# A nanobody against a bacterial HTH cro/C1-type domain-containing protein

A glycine in a short loop between helices lay at the centre of the site on this target, a bacterial HTH cro/C1-type domain-containing protein. The binder was a 120-residue nanobody. All structures and binding effects here were computed, and would need experiments to confirm them.

Target sequence: MSKAFASIKQGLQEAIAHQQGGQAGVKLHVPPQVDVKEVRRRTGLTQAEFAARFAISLGTLRHWERGDRTPRGTALVLLNIIAKEPKTVLRALEAA

Starting nanobody: QVQLVESGGGMVQPGGSLRLSCAASGFTFKDYAMSWVRRAPGKGPEWVSDISSDGSYIYYADSVKGRFTISRDNAKNTLYLQMNSLKPEDTALYYCVKKDLDDPDPYDSWGQGTQVTVSS

The predicted pose of the binder on its target:
């Protein structure tokens, strides 16, 4: 096998590794699960009120509280923010 | 049996103040969110203000924000509404309401109401 062929092969392998390397090094951050019912109960809001104020589908909220669905992705991030800073989120959503 | 007894209503002139009280019994008051709801003559119920069970979350209707202050004393099982800068539009029967946050019909327990009349 010639040195020219080996060099081309190595350049191709390096390009493939470079293309894949960023994804291989990324660790997904998954927030902890949220007791959605407890967060809501603490705010003193009914399911309908909580859904309206936080722009969550009432149907989705009911599924989460029954436990037949779990929050994932951006919804889980939002619920963690609400759980930690519910007054701040409520105030921000009330402001025009 | 849940009992909610409102008091402190009356007649005042515009710009006046009143403090409403609601004595609660028959349930563990500190475990429940509470609400004030009013009904003006010829109108349906209008929500006024909510307070969470420990008092840390408080909500007001836009029409009363800045004039009314809701509070509770869990040691005395009593809900309050301080009403300042009263307007004729605040004339209504004011109800104390226990909220059941787990019930599909969460506004199921109401007092008899106390009349507030604001007129010159």
């Amino acid at each position: 096998m010639s040195k020219a062929f080996a060099s081309i092969k190595q350049g191709l392998q390096e390009a493939i590794a470079h293309q894949q390397g960023g994804q291989a090094g990324v660790k997904l951050h998954v927030p902890p699960q949220v007791d959605v019912k407890e967060v809501r109960r603490r705010t003193g809001l009914t399911q309908a009120e909580f859904a309206a104020r936080f722009a969550i589908s009432l149907g989705t909220l009911r599924h989460w509280e029954r436990g037949d669905r779990t929050p994932r992705g951006t919804a889980l991030v939002l619920l963690n923010i609400i759980a930690k800073e519910p007054k701040t989120v409520l105030r921000a959503l009330e402001a025009a | 049996q849940v009992q909610l007894v409102e008091s402190g209503g009356g007649m005042v002139q515009p710009g006046g103040s009143l403090r409403l009280s609601c004595a609660a019994s028959g349930f563990t008051f500190k475990d429940y969110a509470m609400s004030w709801v009013r009904r003006a003559p010829g109108k349906g119920p209008e929500w006024v203000s909510d307070i969470s069970s420990d008092g840390s979350y408080i909500y007001y209707a836009d029409s009363v924000k800045g004039r009314f202050t809701i509070s509770r004393d869990n040691a005395k099982n009593t809900l309050y509404l301080q009403m300042n800068s009263l307007k004729p539009e605040d004339t209504a029967l004011y109800y104390c309401v226990k909220k059941d946050l787990d019930d599909p019909d969460p506004y199921d327990s109401w007092g008899q109401g106390t009349q507030v009349t604001v007129s010159s």

Numbering runs sequentially along each chain and follows no antibody scheme. In the starting model, the nanobody's CDR1 rested on that target glycine, Gly44. CDR3 met the same loop and the charged target residues flanking it, including Lys37, Arg41 and Glu49, while CDR2 reached from target Thr43 across to Pro86 and Leu90. Each mutant was compared with its parent, the best design up to that point.

## CDR3 and the target's central loop

The predicted consequence of Leu101→Tyr in CDR3 was greatly weakened binding. The leucine had lain against target Arg41, Gly44, Leu45 and Thr46, with a backbone hydrogen bond to Arg40. With tyrosine, the nanobody could not be placed reliably on the target. A long, rigid phenol probably fitted this loop less well than a branched aliphatic side chain, and leucine stayed.

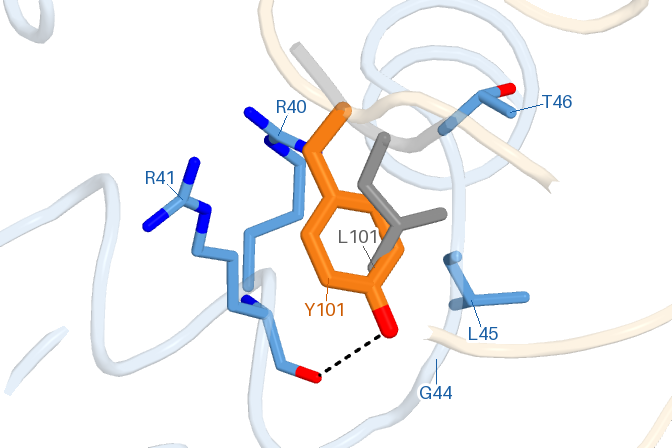
Leu101→Tyr beside target Arg40, Arg41, Gly44, Leu45 and Thr46, with the old side chain gray, the new one orange and target residues blue. Here and below, any dashes link polar atoms that lie close in one sampled model; a bond that most other predictions lack is treated as absent in the text.

Against the parent, Asp102→Trp was predicted to lose heavily on binding. The aspartate had formed salt bridges with target Lys37 and Arg41, and the mutant gave no trustworthy complex. Tryptophan removed a negative charge and added bulk beside a basic stretch of helix, either of which could have been costly. It was not kept.

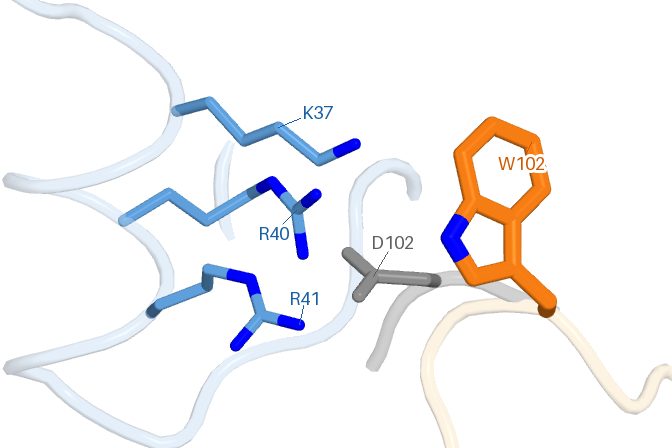
Asp102→Trp, laid onto the parent's pose, with target Lys37, Arg40 and Arg41.

The computed effect of Leu101→Phe on binding was a reduction. Leucine's fit against target Arg41 and the loop again gave way to an uncertain placement, so the parent stood. The penalty was smaller than with tyrosine, suggesting that the aromatic ring was itself a poor match and that the hydroxyl added to the problem.

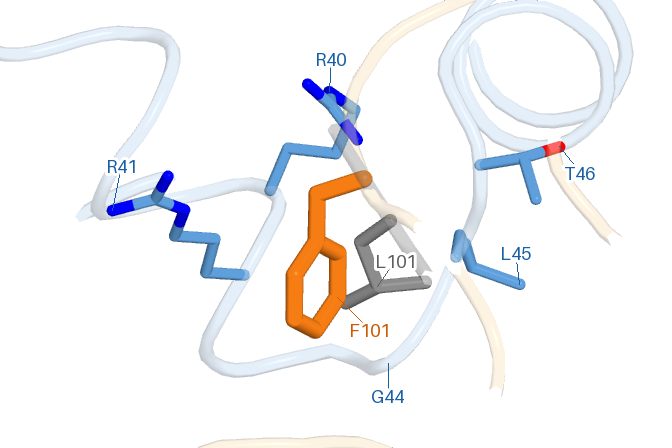
Leu101→Phe with target Arg40, Arg41 and the loop from Gly44 to Thr46.

Once Lys99→His was introduced, the modelled interaction weakened sharply. This CDR3 lysine had donated a hydrogen bond to the backbone of target Gly44 and paired with the charge of Glu49. Histidine is shorter and mostly neutral, so it probably could not fill both roles. No convincing binding mode emerged, and lysine was retained.

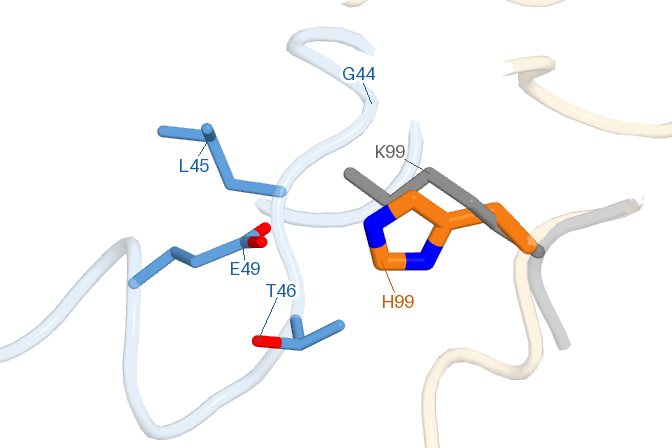
Lys99→His, superimposed on the parent's pose, with target Gly44, Leu45, Thr46 and Glu49.

Asp103→Ser resulted in stronger predicted binding, and this mutant became the parent. Neither side chain made a lasting contact with the target, so the contacts did not explain the gain. Removing a charge from an aspartate-rich CDR3 may have affected the loop's shape, but that was conjecture.

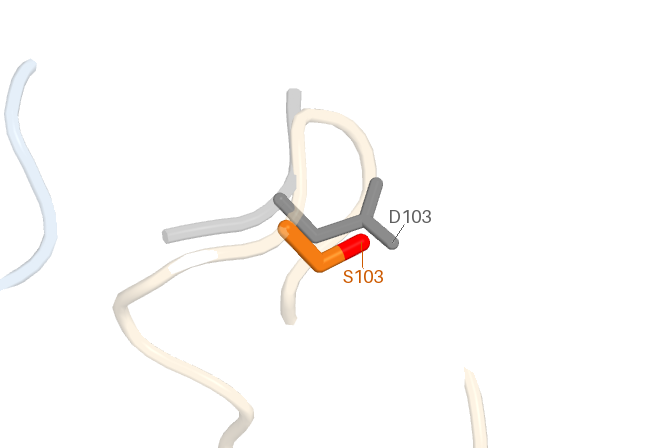
Asp103→Ser, with no target residue near enough to be drawn.

## CDR2, from target Thr43 to Leu90

Compared with the parent, which now carried Ser103, Ser52→Ile likely lost on computed binding. The CDR2 serine had only grazed target Arg42, Thr43 and Gly44, yet isoleucine left the complex poorly defined and was dropped. Light contact need not mean spare room, and a larger, branched side chain may have crowded the approach to the loop.

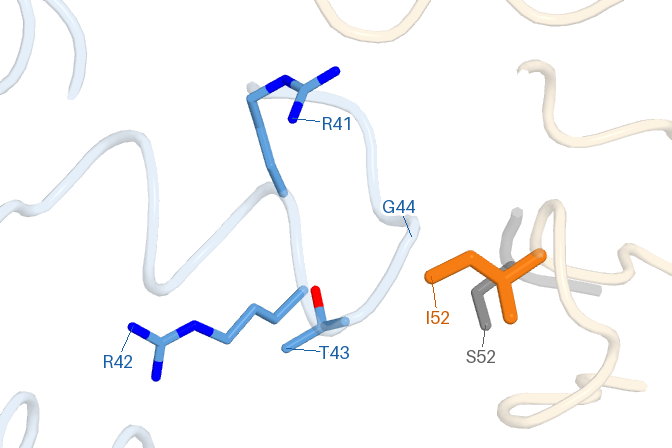
Ser52→Ile next to target Arg41, Arg42, Thr43 and Gly44.

The effect of Tyr57→Trp on predicted binding was a large improvement, and it was carried forward. In the parent, this CDR2 tyrosine had leaned on target Arg42, Thr43, Pro86 and Lys87. Tryptophan kept Thr43 and Pro86 and reached Phe54, Ile82, Val89 and Leu90, so its broad indole seemed to suit a hydrophobic patch formed by the target's helices.

Other contacts shifted with it. Binder Ser56 exchanged a backbone hydrogen bond to target Lys87 for packing against Pro86, binder Leu101 lost touch with target Thr46, and binder Tyr107 lost its hydrogen bond to target Glu49. The newly covered nonpolar surface apparently outweighed those losses.

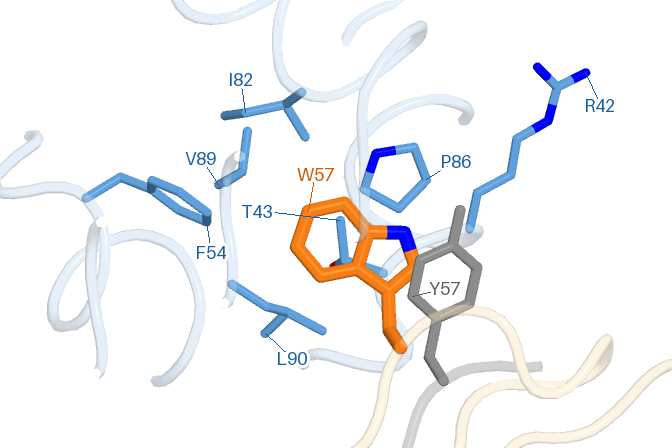
Tyr57→Trp among target Arg42, Thr43, Phe54, Ile82, Pro86, Val89 and Leu90.

When Ser52→Tyr was introduced into the Trp57 parent, the predicted interaction became much weaker. Serine's light touch on target Arg42, Thr43 and Gly44 was replaced by no dependable arrangement at all. Since both an aliphatic and an aromatic replacement had fared badly, limited space was the simplest reading. Serine remained.

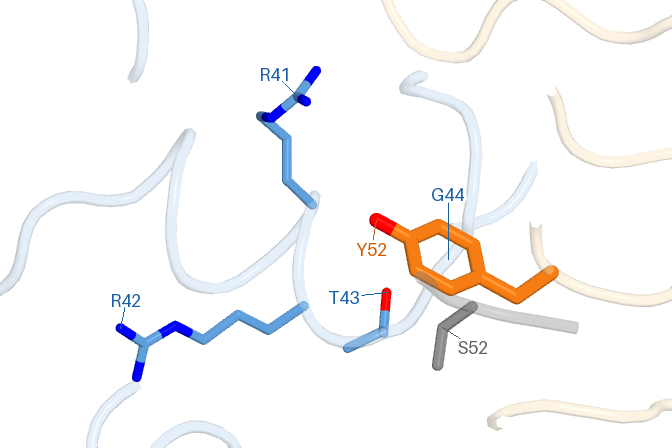
Ser52→Tyr alongside the target stretch from Arg41 to Gly44.

## The flanks of the site in CDR2 and CDR3

The consequence of Ile58→Phe/Asp102→Glu was strengthened binding in the model, and both substitutions passed into the parent. In CDR2, isoleucine had only brushed target Leu90 and Glu94, whereas phenylalanine settled against Leu90. In CDR3, the parent's aspartate had by then been bridging to target Arg40 and Arg41. The longer glutamate held those and added Lys37, although it also came near the like charge of target Glu65. Binder Ser52 gained closer contact with target Thr43.

Better nonpolar packing and a longer acidic reach were both plausible causes. Neither substitution was tested alone, so the credit could not be divided.

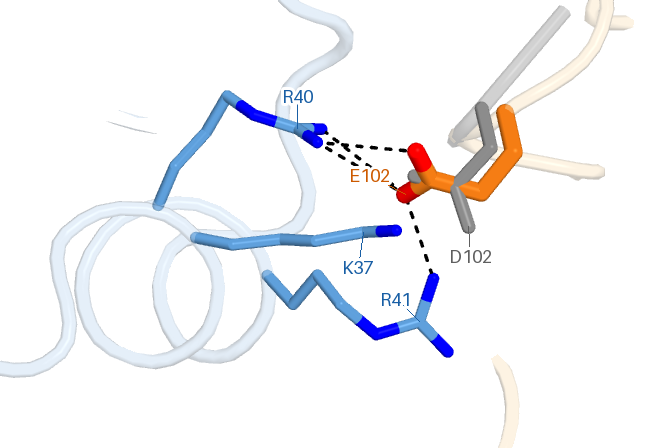
Asp102→Glu facing target Lys37, Arg40 and Arg41.

Against that parent, Ser56→Leu/Pro106→Glu was expected to bind far less well. Binder Ser56 in CDR2 had rested on target Pro86, and binder Pro106 in CDR3 on target Thr46, but the double mutant found no secure position. Leucine may have been too bulky, or glutamate may have loosened CDR3 while adding charge to an already acidic loop. The two effects could not be separated, and neither substitution was kept.

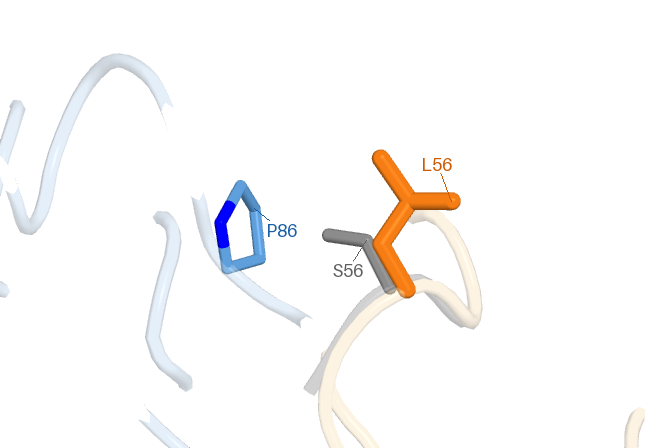
Ser56→Leu, laid onto the parent's pose, beside target Pro86.

Judged against the parent, Asp50→Asn/Ser56→Phe in CDR2 reduced predicted binding and was set aside. Binder Asp50 had sat close to the like charge of target Glu49, which the neutral asparagine only just touched. Phenylalanine merely skimmed target Pro86 and Leu90, where serine had packed against Pro86, and binder Ser52 lost its packing with target Thr43. Any relief of repulsion may have been outweighed by looser packing, leaving the value of asparagine alone unknown.

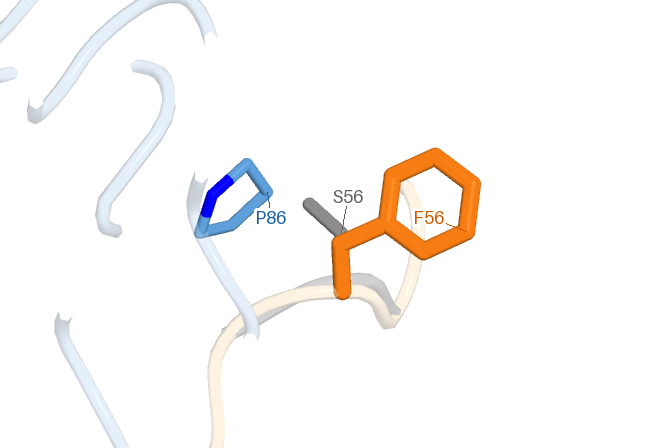
Ser56→Phe next to target Pro86.

## The centre of the site, around target Thr43 to Leu45

With Tyr59→Trp in CDR2, the modelled interaction persisted at about the same strength. Both residues hydrogen-bonded to the backbone of target Thr43 and lay against Leu45, Arg53 and Leu90. Tryptophan also reached target Phe54 and Leu93, but the wider contact brought no clear benefit. Either ring seemed able to do the job, and the parent kept tyrosine.

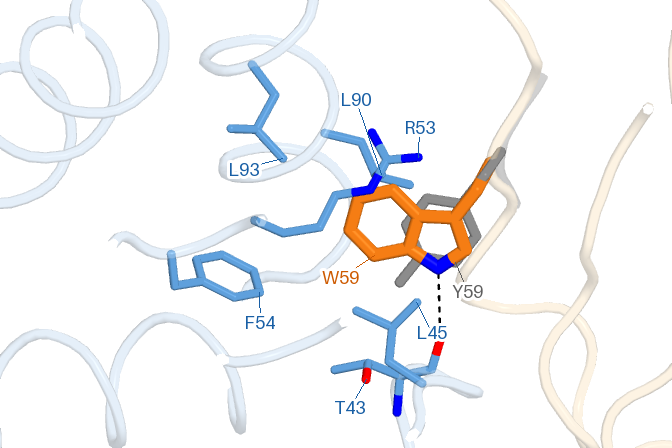
Tyr59→Trp with target Thr43, Leu45, Arg53, Phe54, Leu90 and Leu93.

Lys99→Tyr in CDR3 led to much weaker predicted binding and was rejected. Where lysine had linked the target's Gly44 backbone and Glu49, tyrosine produced no reliable complex. Together with the histidine result, this suggested that the position needed a flexible, positively charged side chain, and that a ring able to form hydrogen bonds was not enough.

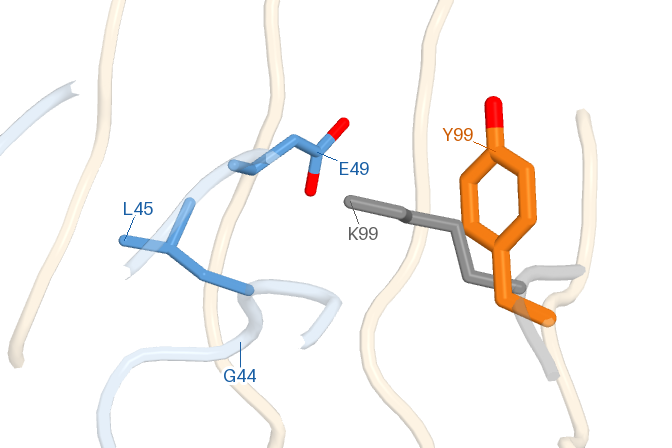
Lys99→Tyr, overlaid on the parent's pose, with target Gly44, Leu45 and Glu49.

Set against the parent, Ala33→His lost by a wide margin on computed binding. This CDR1 alanine had sat directly on target Gly44, and with histidine the docking became uncertain. Because glycine has no side chain, a partner can come very close to its backbone, and an imidazole probably did not fit where a methyl group had. Alanine stayed.

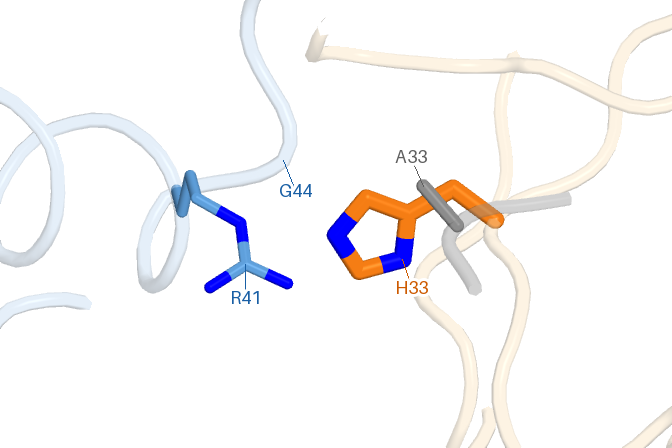
Ala33→His near target Arg41 and Gly44.

The predicted effect of Tyr59→Gln on binding was a large reduction, and it was not adopted. The tyrosine had combined a hydrogen bond to the target's Thr43 backbone with packing against Leu45, Arg53 and Leu90, whereas the mutant had no well-defined placement. Glutamine can donate hydrogen bonds but lacks a broad nonpolar face. As tryptophan had been tolerated, the aromatic surface was probably what mattered.

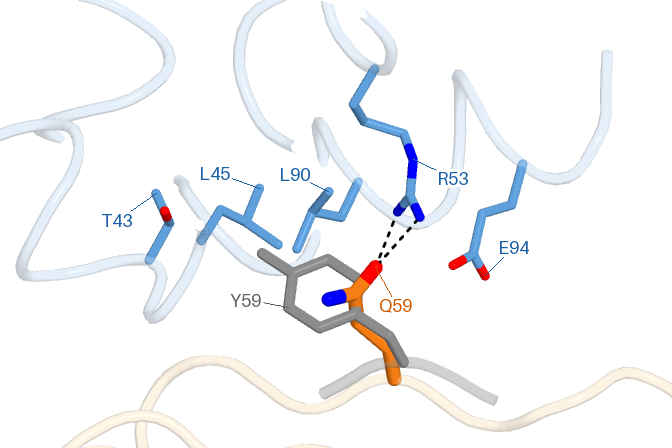
Tyr59→Gln with target Thr43, Leu45, Arg53, Leu90 and Glu94.

Once Asp50→Lys/Ser52→Asp was introduced into CDR2, the computed interaction weakened greatly, and the parent was retained. Binder Asp50 had been near target Glu49, and binder Ser52 against target Thr43. Lysine might in principle have turned repulsion into attraction, but no credible complex resulted. It may have been too long or too close to the binder's own Lys99, or aspartate may have been too large and charged for position 52. The pairing left the cause unresolved.

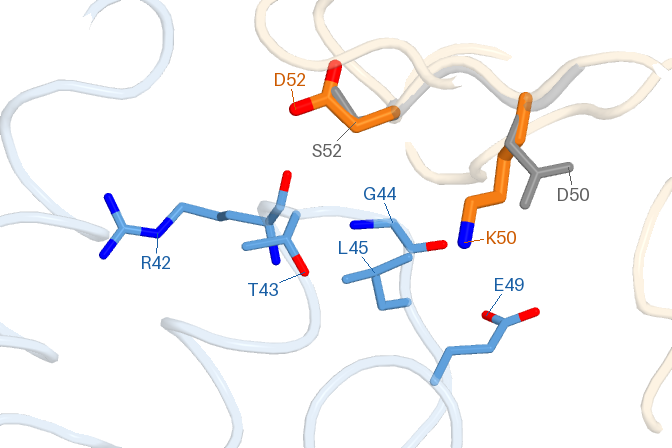
Asp50→Lys/Ser52→Asp, laid onto the parent's pose, with target Arg42, Thr43, Gly44, Leu45 and Glu49.

## The interface as a whole

The best design overall carried Tyr57→Trp/Ile58→Phe/Asp102→Glu/Asp103→Ser. It was predicted to bind far better than the starting nanobody, and its interface was modelled with confidence.

Final sequence: QVQLVESGGGMVQPGGSLRLSCAASGFTFKDYAMSWVRRAPGKGPEWVSDISSDGSWFYYADSVKGRFTISRDNAKNTLYLQMNSLKPEDTALYYCVKKDLESPDPYDSWGQGTQVTVSS

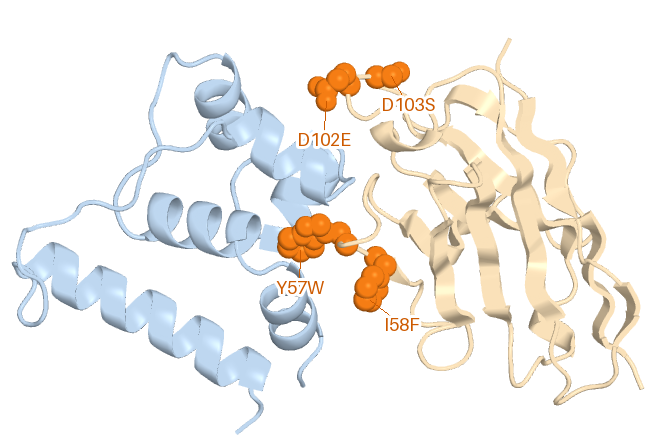
The whole final complex, with the target pale blue, the binder pale orange and the side chains that differ from the start shown as orange spheres.

The predictions favored a binder that covered the target's hydrophobic surface with CDR2 aromatics. The clearest case was tryptophan at binder position 57, against target Phe54, Ile82, Pro86, Val89 and Leu90. Binder position 59 accepted tyrosine or tryptophan, each offering a ring and a hydrogen bond to the target's Thr43 backbone. Binder Phe58 extended the cover over target Leu90, though it was supported only jointly with binder Glu102.

In CDR3, they favored complementary charges on either side of the target loop: lysine at binder position 99 for target Glu49 and the Gly44 backbone, and an acid at binder position 102 for target Lys37, Arg40 and Arg41. Leucine suited binder position 101 between them, and serine did better than aspartate at 103 despite having no steady contact.

They disfavored trading the binder's charges at 99 or 102 for rings, or giving up its ring at 59. Most consistently, they disfavored added bulk around target Gly44, where the binder did best with small residues at 33 and 52 and no aromatic at 101.